# Minibinder design against an archaeal Nop domain-containing protein

Target, a Nop domain-containing protein from Archaea: MDYSCLRLRFGKDRSALPKVVGNAESLSMLASELGVSMPETGPSKSEWKSLREWGESTATFKGKLDRLENAIRELSESHLPSLSIMLGPLLAARLCVEAHGRMRLARLPAGTVQVLGAEKAFFNHLKTGAAPPKHGHIFMHPWISRSPRWVRGKIARTIAAKASIAAKVDAFEGEPWTKAMVEQIDQKIEEIKAANPKPKRRSR

Starting binder: MTEEEKKEFLEAFSVFLDAVYEEKGDSFESDDDTIEFYGGFAFGLGKLRREGKIELSDEEIINLLLKYMPNEEKSRKFAKEMLQ

This is the structural model for those sequences.
Amino acid sequence: MDYSCLRLRFGKDRSALPKVVGNAESLSMLASELGVSMPETGPSKSEWKSLREWGESTATFKGKLDRLENAIRELSESHLPSLSIMLGPLLAARLCVEAHGRMRLARLPAGTVQVLGAEKAFFNHLKTGAAPPKHGHIFMHPWISRSPRWVRGKIARTIAAKASIAAKVDAFEGEPWTKAMVEQIDQKIEEIKAANPKPKRRSR
Amino acid sequence: MTEEEKKEFLEAFSVFLDAVYEEKGDSFESDDDTIEFYGGFAFGLGKLRREGKIELSDEEIINLLLKYMPNEEKSRKFAKEMLQ
């Protein structure tokens, strides 16, 4: 079997490949599912068995990870409703864990929320030699990461301020935020971009 | 941690903070915003210390961060609170 063909069919998202392999009862079924010709010589019985076992085991493990992720999403939406609707449940959970609970998170200043997680990323930089991070976990959010570099600081401070308020609402069981608040934040971010359309002091 | 290991960590973290300082580009709108940002690293460094990953005193951490913070008295108080 030509494994280059599998990469082309699934592109960069190869997460479905183990399930397809694990469910194929024969090489001909696998070739049909992948839309490729049968090879002139197939794998040995031992090679086929190993490929099938890899497919089944990997797909099972992926399924367990997906279920764990969904459980985290549900817990975050219940425990951190405002922060979850603002940042998404996984990022909200990450901030909560980094602060050691929603009550502690609620008591942190906004500037400190902005840098939560940077120390862990620095430690990983020391281990791997990768470029050091310059921001905390909130930088993962598209509002910051997809913005022009010269406004990311202003946007990050705005997001951190809003996240700090959301955490207080959640910790003290205030009225949960709705999509209307997300729309207001999105509008604020667009206003920041519009007020800063290009870098200052850039010559030539 | 040996004294050499402390020195190496402090120097590496200082280089990291220098990179953070350069990328900010703009000054913060107030001293309090600056203090909350840079002093906020004390929260994370305190966590690393409690996890046994670093062995730095409060004074060593505070002196590291003060290089980037205005109003020394206020900044020391803030950083000390974040280390708790």
């Amino acid at each position: 079997m030509d494994y280059s063909c599998l990469r082309l069919r699934f592109g960069k998202d190869r997460s479905a490949l183990p399930k397809v392999v694990g469910n194929a009862e024969s090489l001909s079924m696998l070739a049909s599912e992948l839309g490729v010709s049968m090879p002139e010589t197939g794998p040995s019985k031992s090679e086929w068995k190993s490929l099938r076992e890899w497919g089944e085991s990997t797909a099972t493990f992926k399924g367990k990870l997906d279920r764990l992720e969904n459980a985290i999403r549900e817990l975050s939406e219940s425990h951190l409703p405002s922060l979850s609707i603002m940042l998404g449940p996984l990022l909200a959970a990450r901030l909560c864990v980094e602060a050691h609970g929603r009550m502690r998170l609620a008591r942190l200043p906004a500037g400190t929320v902005q840098v939560l997680g940077a120390e862990k990323a620095f430690f990983n930089h020391l281990k791997t030699g990768a470029a050091p991070p310059k921001h905390g976990h909130i930088f993962m959010h598209p509002w910051i990461s997809r913005s022009p570099r010269w406004v990311r600081g202003k946007i990050a401070r705005t997001i951190a301020a809003k996240a700090s308020i959301a955490a207080k609402v959640d910790a003290f069981e205030g009225e949960p935020w709705t999509k209307a608040m997300v729309e207001q934040i999105d509008q604020k971010i667009e206003e920041i971009k519009a007020a800063n359309p290009k870098p200052k002091r850039r010559s030539r | 941690m040996t004294e050499e290991e402390k020195k190496e960590f402090l120097e590496a973290f200082s280089v990291f903070l220098d990179a953070v300082y350069e990328e900010k580009g703009d000054s913060f709108e107030s001293d309090d915003d600056t203090i909350e940002f840079y002093g906020g690293f004390a929260f994370g460094l305190g966590k690393l210390r409690r996890e046994g990953k670093i062995e730095l005193s409060d004074e060593e951490i505070i002196n590291l961060l003060l290089k980037y913070m205005p109003n020394e008295e206020k900044s020391r108080k803030f950083a000390k609170e974040m280390l708790q």

All structures and outcomes here are computed predictions, and none comes from a binding measurement.

## 1. D26→I, E36→D, F43→Y

The modelled interface deteriorates sharply with D26→I, E36→D and F43→Y. In binder helix 2, Y43 adds a hydrogen bond to the backbone of target A99 but loses contact with R104, while the shorter D36 gives up a backbone-to-backbone hydrogen bond with target T112. I26, in helix 1, only grazes the target. Burying a hydroxyl beside target L108 and L116 may be costly, though no substitution is isolated.

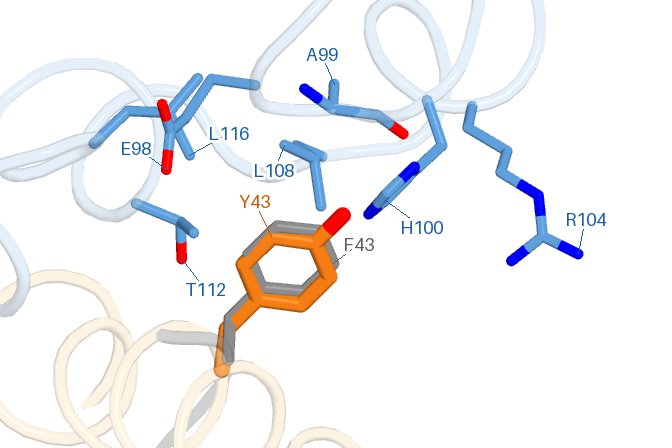
F43→Y near target A99, L108 and L116, with the old side chain gray, the new one orange and target residues blue. Here and below, any dashes link polar atoms that lie close in one sampled model; the text follows the consensus of the predictions, so the two can differ.

## 2. E23→L, K24→R

Predicted affinity is much lower with E23→L and K24→R, both in helix 1. Binder E23 forms a salt bridge with target K134, whereas L23 finds no steady partner. R24 keeps a positive charge close to target R157. The mutant thus appears to remove an attraction while leaving a repulsion in place.

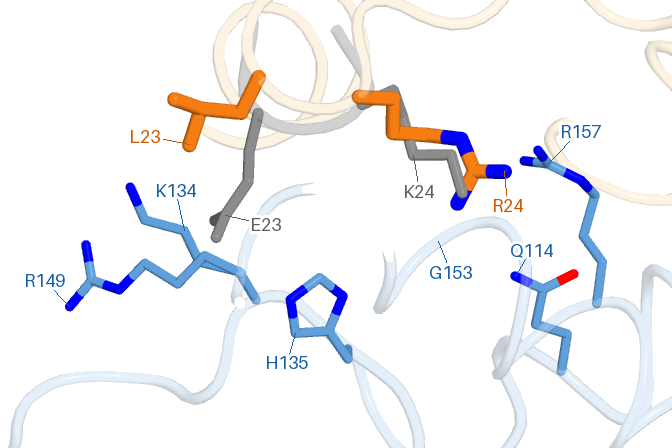
E23→L and K24→R with target K134, H135 and R157.

## 3. F16→M, E23→K, F41→Q

Together, F16→M, E23→K and F41→Q are predicted to diminish binding greatly. M16 still lies against target F122, but reversing the charge at binder position 23 removes the salt bridge to target K134. In helix 2, polar Q41 scarcely reaches target V115, which F41 covers. Either loss could explain the result.

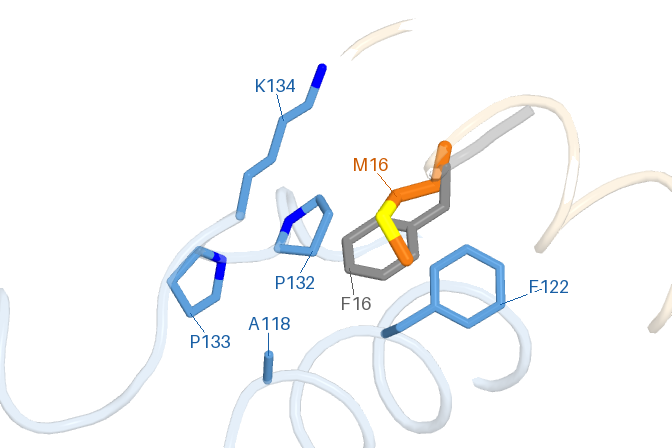
F16→M beside target A118, F122 and P132.

## 4. F16→L, F41→A

This mutant, F16→L with F41→A, is expected to hurt binding badly. In the baseline, the two binder rings rest on target F122 and V115. Shrinking both may remove too much nonpolar surface, but the mutant cannot be placed reliably, so its contacts are unknown.

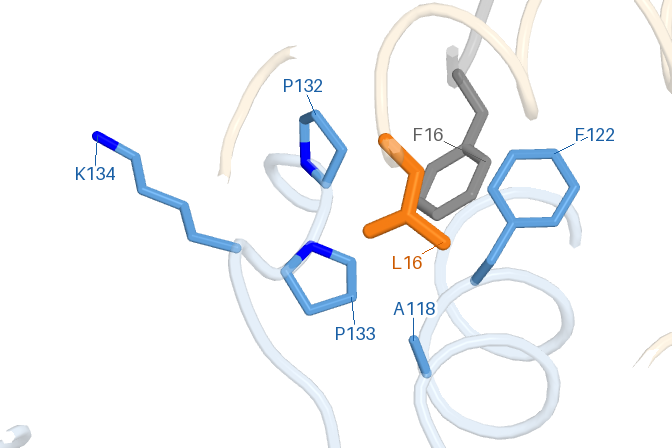
F16→L with target A118, F122 and P132.

## 5. G25→Y, Y68→W

With G25→Y and Y68→W, the modelled interface improves, and this mutant becomes the baseline. Y25, in helix 1, only brushes target R202, and position 68, in helix 3, has no steady target contact before or after. Binder K24 no longer sits close to target R157. That relief, or a steadier helix without glycine, might help, but the contacts explain little.

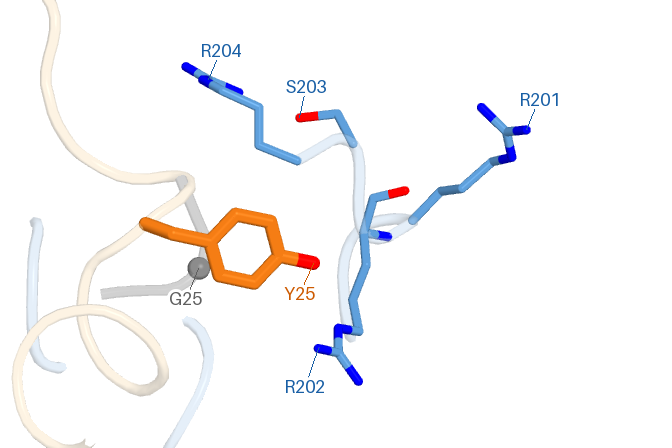
G25→Y near target R201, R202 and S203.

## 6. A12→L, E29→Q, F43→Y

The combination of A12→L, E29→Q and F43→Y is predicted to weaken binding markedly. L12 extends helix 1's contact from target F122 to L126, and the loop residue Q29 settles against target R157, though without a complementary charge. Y43 again hydrogen-bonds to the backbone of target A99. The added contacts do not explain the decline, but two poor mutants now share Y43, making its hydroxyl suspect at this largely nonpolar site.

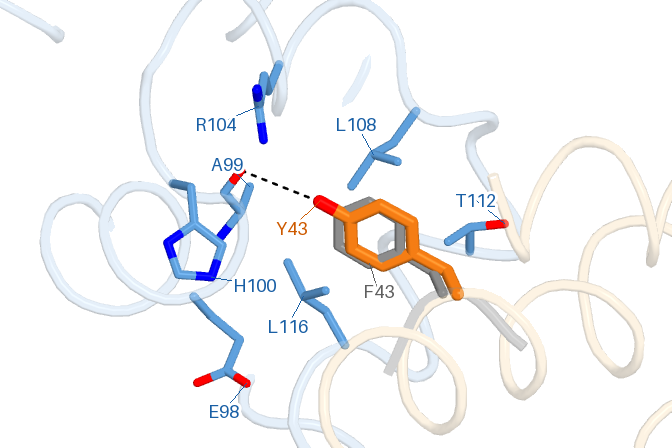
F43→Y among target A99, L108, T112 and L116.

## 7. F37→M, M82→Y

Predicted affinity is lower with F37→M and M82→Y. In helix 2, M37 keeps the contacts of F37 with target Q114 and V115. In helix 4, Y82 rests against target L108 and P109, a region M82 only skims. Binder D26 and S27 also gain contact with target K154. These contacts offer no clear cause for the decline.

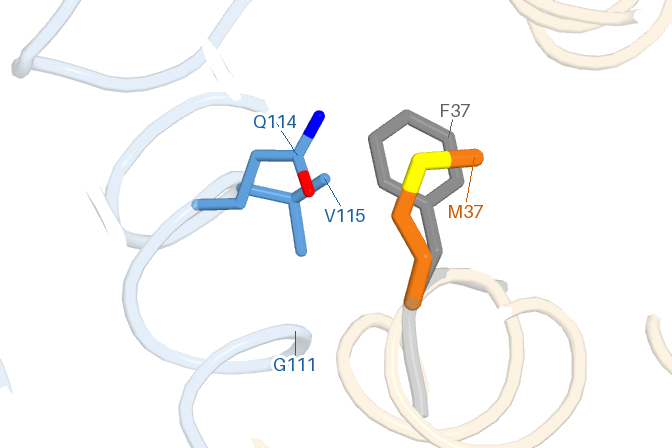
F37→M beside target G111, Q114 and V115.

## 8. F16→A, F28→L

The modelled interface deteriorates severely with F16→A and F28→L. A16 still touches target F122 and trades P133 for P132, but binder F9 loses its hold on F122. Loop position 28 only grazes target R157 with either side chain. A methyl group at 16 may leave the patch around F122 underfilled, although an effect of L28 on the binder's fold cannot be excluded.

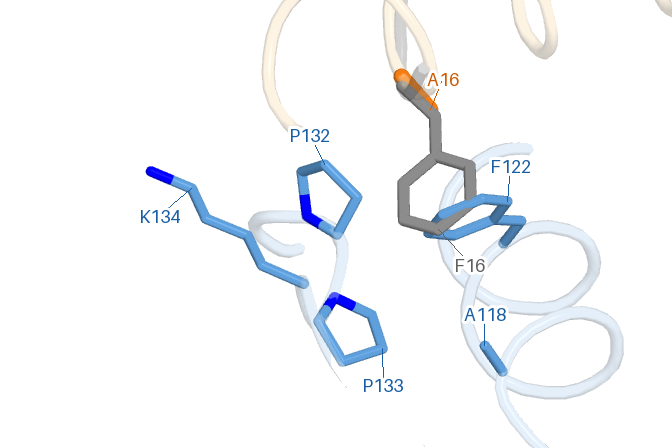
F16→A with target F122, P132 and P133.

## 9. A12→F, F78→T

Pairing A12→F with F78→T is expected to hurt binding considerably. No dependable binding pose emerges. In the baseline, small A12 sits against target F122, and F78, in helix 4, lies on target P109. Crowding at the first site and loss of ring-on-proline packing at the second are both plausible causes.

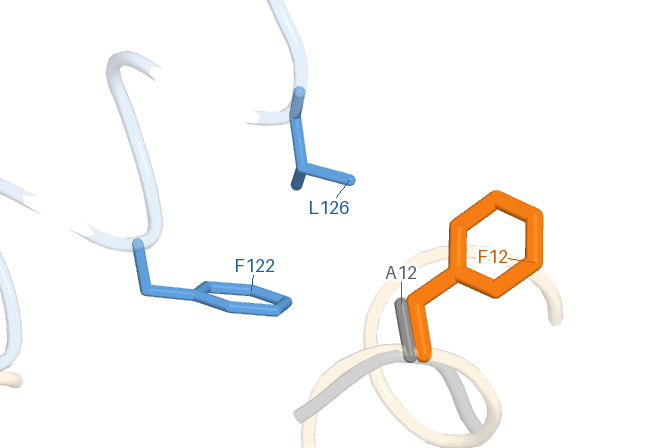
A12→F next to target F122 and L126.

## 10. K24→Y, T34→V

K24→Y and T34→V are predicted to strengthen binding, and both join the baseline. Where binder K24 touches target F139, Y24 hydrogen-bonds to H135 and lies against G153. Binder Y21 and E22 also engage the target's C-terminal tail, at K200 and S203. Position 34, in helix 2, has no steady target contact either way. A neutral ring probably suits this basic region better than lysine, though V34 may contribute through the fold.

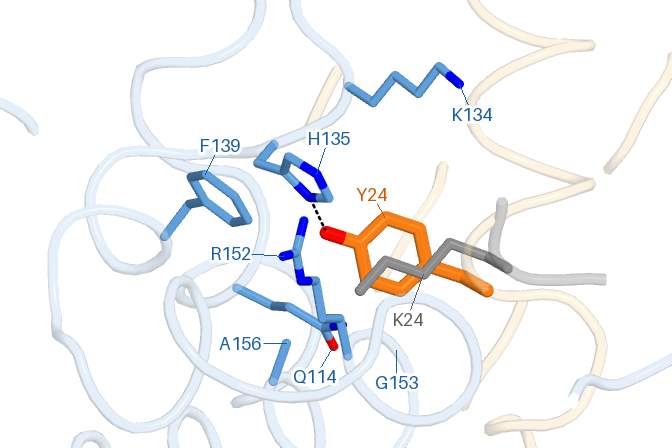
K24→Y among target H135, F139 and G153.

## 11. S27→R, L45→A, F78→S

Predicted affinity is far lower for S27→R, L45→A and F78→S, and the mutant's position on the target is uncertain. In the baseline, S27 ends helix 1 against target G153 and K154, where arginine would add bulk and like charge. L45 hardly reaches target E119, but could support the fold. As in mutant 9, a small polar residue replaces the ring that covers target P109.

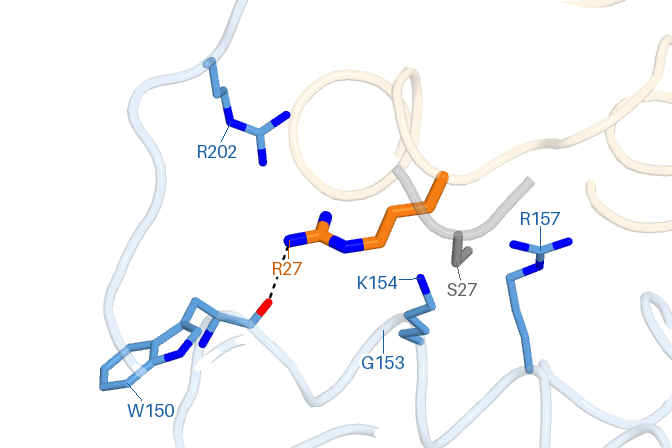
S27→R near target G153, K154 and R157.

## 12. F16→V, Y24→W, F37→Y

F16→V, Y24→W and F37→Y leave predicted affinity essentially unchanged, so the baseline stays. V16 retains target F122 and reaches P132 and K134, suggesting that a ring is not essential here. W24 loses the hydrogen bond to target H135 but spreads over H135, F139, R152, G153 and A156. Y37 keeps target Q114 and V115. Binder E23 gains a salt bridge to target K134 while Y21 and E22 release the tail, so gains and losses may cancel.

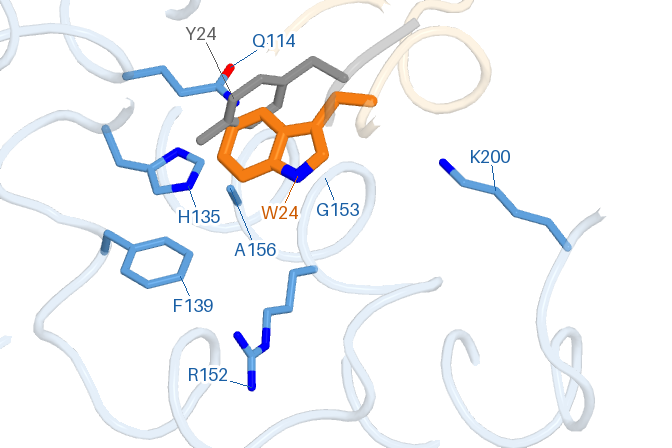
Y24→W against target H135, F139, R152, G153 and A156.

## 13. S27→T, F37→L, F41→L

The substitutions S27→T, F37→L and F41→L are predicted to boost binding and are carried forward. T27 keeps target K154 and trades G153 for R157, to which its backbone hydrogen-bonds. L37 preserves the contacts with target Q114 and V115, while L41 keeps V115 but loses A118. Binder Y24 gains a hydrogen bond to the backbone of target K134. Compact leucines may let the helices settle better, but their effect cannot be separated from that of T27.

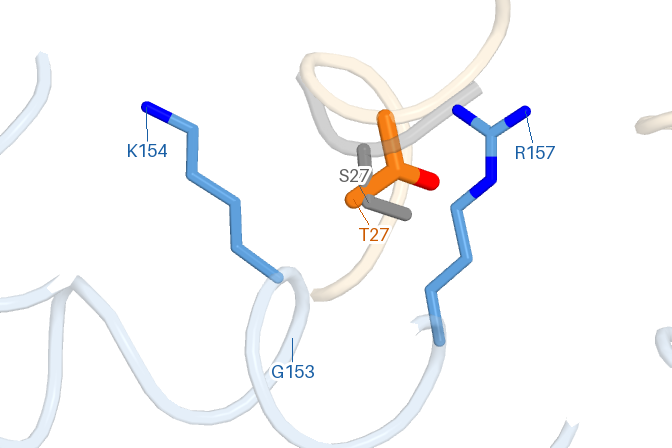
S27→T beside target G153, K154 and R157.

## 14. E23→H, Y25→S, G44→N

With E23→H, Y25→S and G44→N, the modelled interface deteriorates substantially. H23 keeps target K134 and H135 but loses the hydrogen bonds to G153 and K200. Y25 lies along target K200, R202 and S203 in the baseline, whereas S25 has no steady contact, and binder Y21 and E22 lose tail contacts too. In helix 2, N44 adds hydrogen bonds to target E119 and the V115 backbone, apparently too little to compensate.

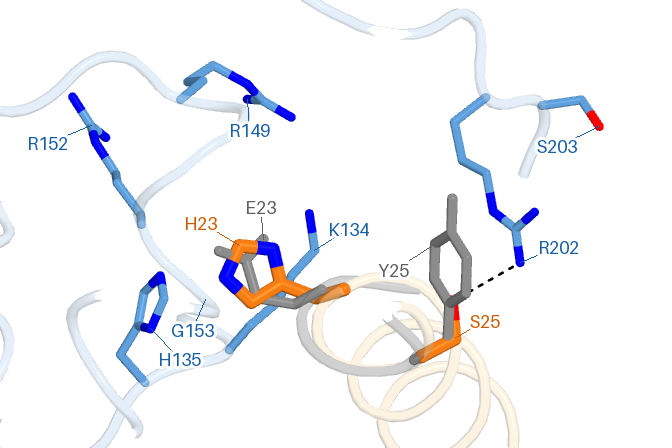
E23→H and Y25→S with target K134, H135, G153, R202 and S203.

## 15. A19→E, T27→E, L37→F

A19→E, T27→E and L37→F are predicted to diminish binding steeply. E27 forms salt bridges with target K154 and K200 but gives up R157. E19, in helix 1, only brushes target K134, against which A19 fits closely. F37 touches the same target residues as L37, and binder Y21 and E22 again lose tail contacts. At this basic surface, fit may matter more than extra negative charge.

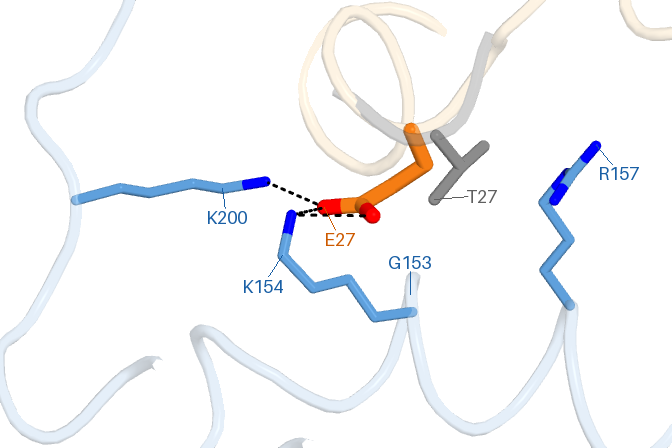
T27→E among target G153, K154, R157 and K200.

## 16. F16→W, F28→Y, L48→R

Predicted affinity barely moves with F16→W, F28→Y and L48→R, and none is retained. W16 keeps target A118 and F122, adding P132 and a hydrogen bond to the P133 backbone. Y28 remains marginal to target R157. In helix 2, R48 keeps target E119 and F123 and forms salt bridges with E98 and E119, but approaches the like-charged K120. That repulsion, with contacts lost at binder Y24, T27 and L37, may offset the gains.

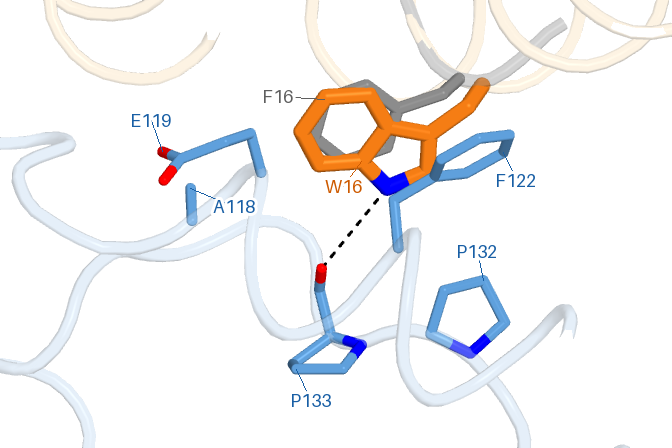
F16→W with target A118, F122, P132 and P133.

## What the predictions favor

Mutant 13 is the best design overall, with a confidently modelled interface and much higher predicted affinity than the start. It carries K24→Y, G25→Y, S27→T, T34→V, F37→L, F41→L and Y68→W.

Final binder: MTEEEKKEFLEAFSVFLDAVYEEYYDTFESDDDVIELYGGLAFGLGKLRREGKIELSDEEIINLLLKWMPNEEKSRKFAKEMLQ

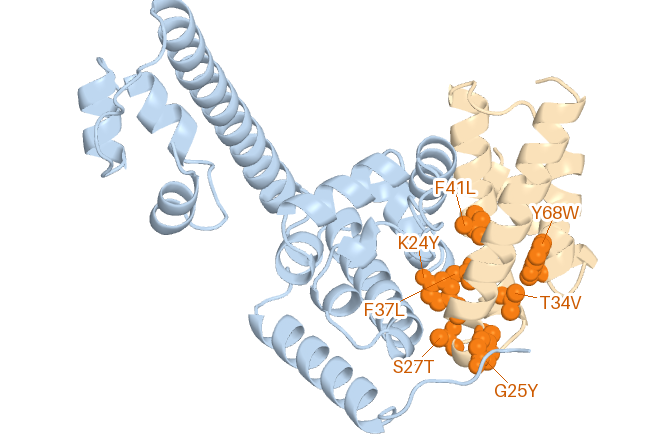
The final complex, with the target pale blue, the binder pale orange and side chains that differ from the start as orange spheres.

Every mutant combines substitutions, so preferences at single positions are inferences.

The predictions favor nonpolar coverage of the target's hydrophobic patches. Binder F9, A12, F13 and F16 surround target F122. Position 12 fares best as alanine, while 16 appears to tolerate valine or tryptophan, although mutants with methionine, leucine or alanine there fare poorly. Leucines at binder 37 and 41 cover target V115, F43 meets A99 and L116, L48 meets F123, and F78 covers P109. Binder E36 hydrogen-bonds to target G111 and T112, and K47 pairs with E98.

The target's basic region favors well-placed acids and neutral aromatics. Binder E23 sits against target K134 and H135, D26 pairs with K154 and K200, E29 and D33 with R157, and D18 with R204. An aromatic at binder 24 meets target H135 and G153, a small neutral residue at 27 fits beside K154, and Y21, E22 and Y25 hold the target's tail.

On the binder, the predictions argue against replacing E23, positive charge at 24, long charged side chains at 27, tyrosine at 43, alanine or glutamine at 41, and small polar residues at 25 or 78. New hydrogen bonds and salt bridges also appear in mutants predicted to bind far more weakly, so they should be weighed against the contacts they displace.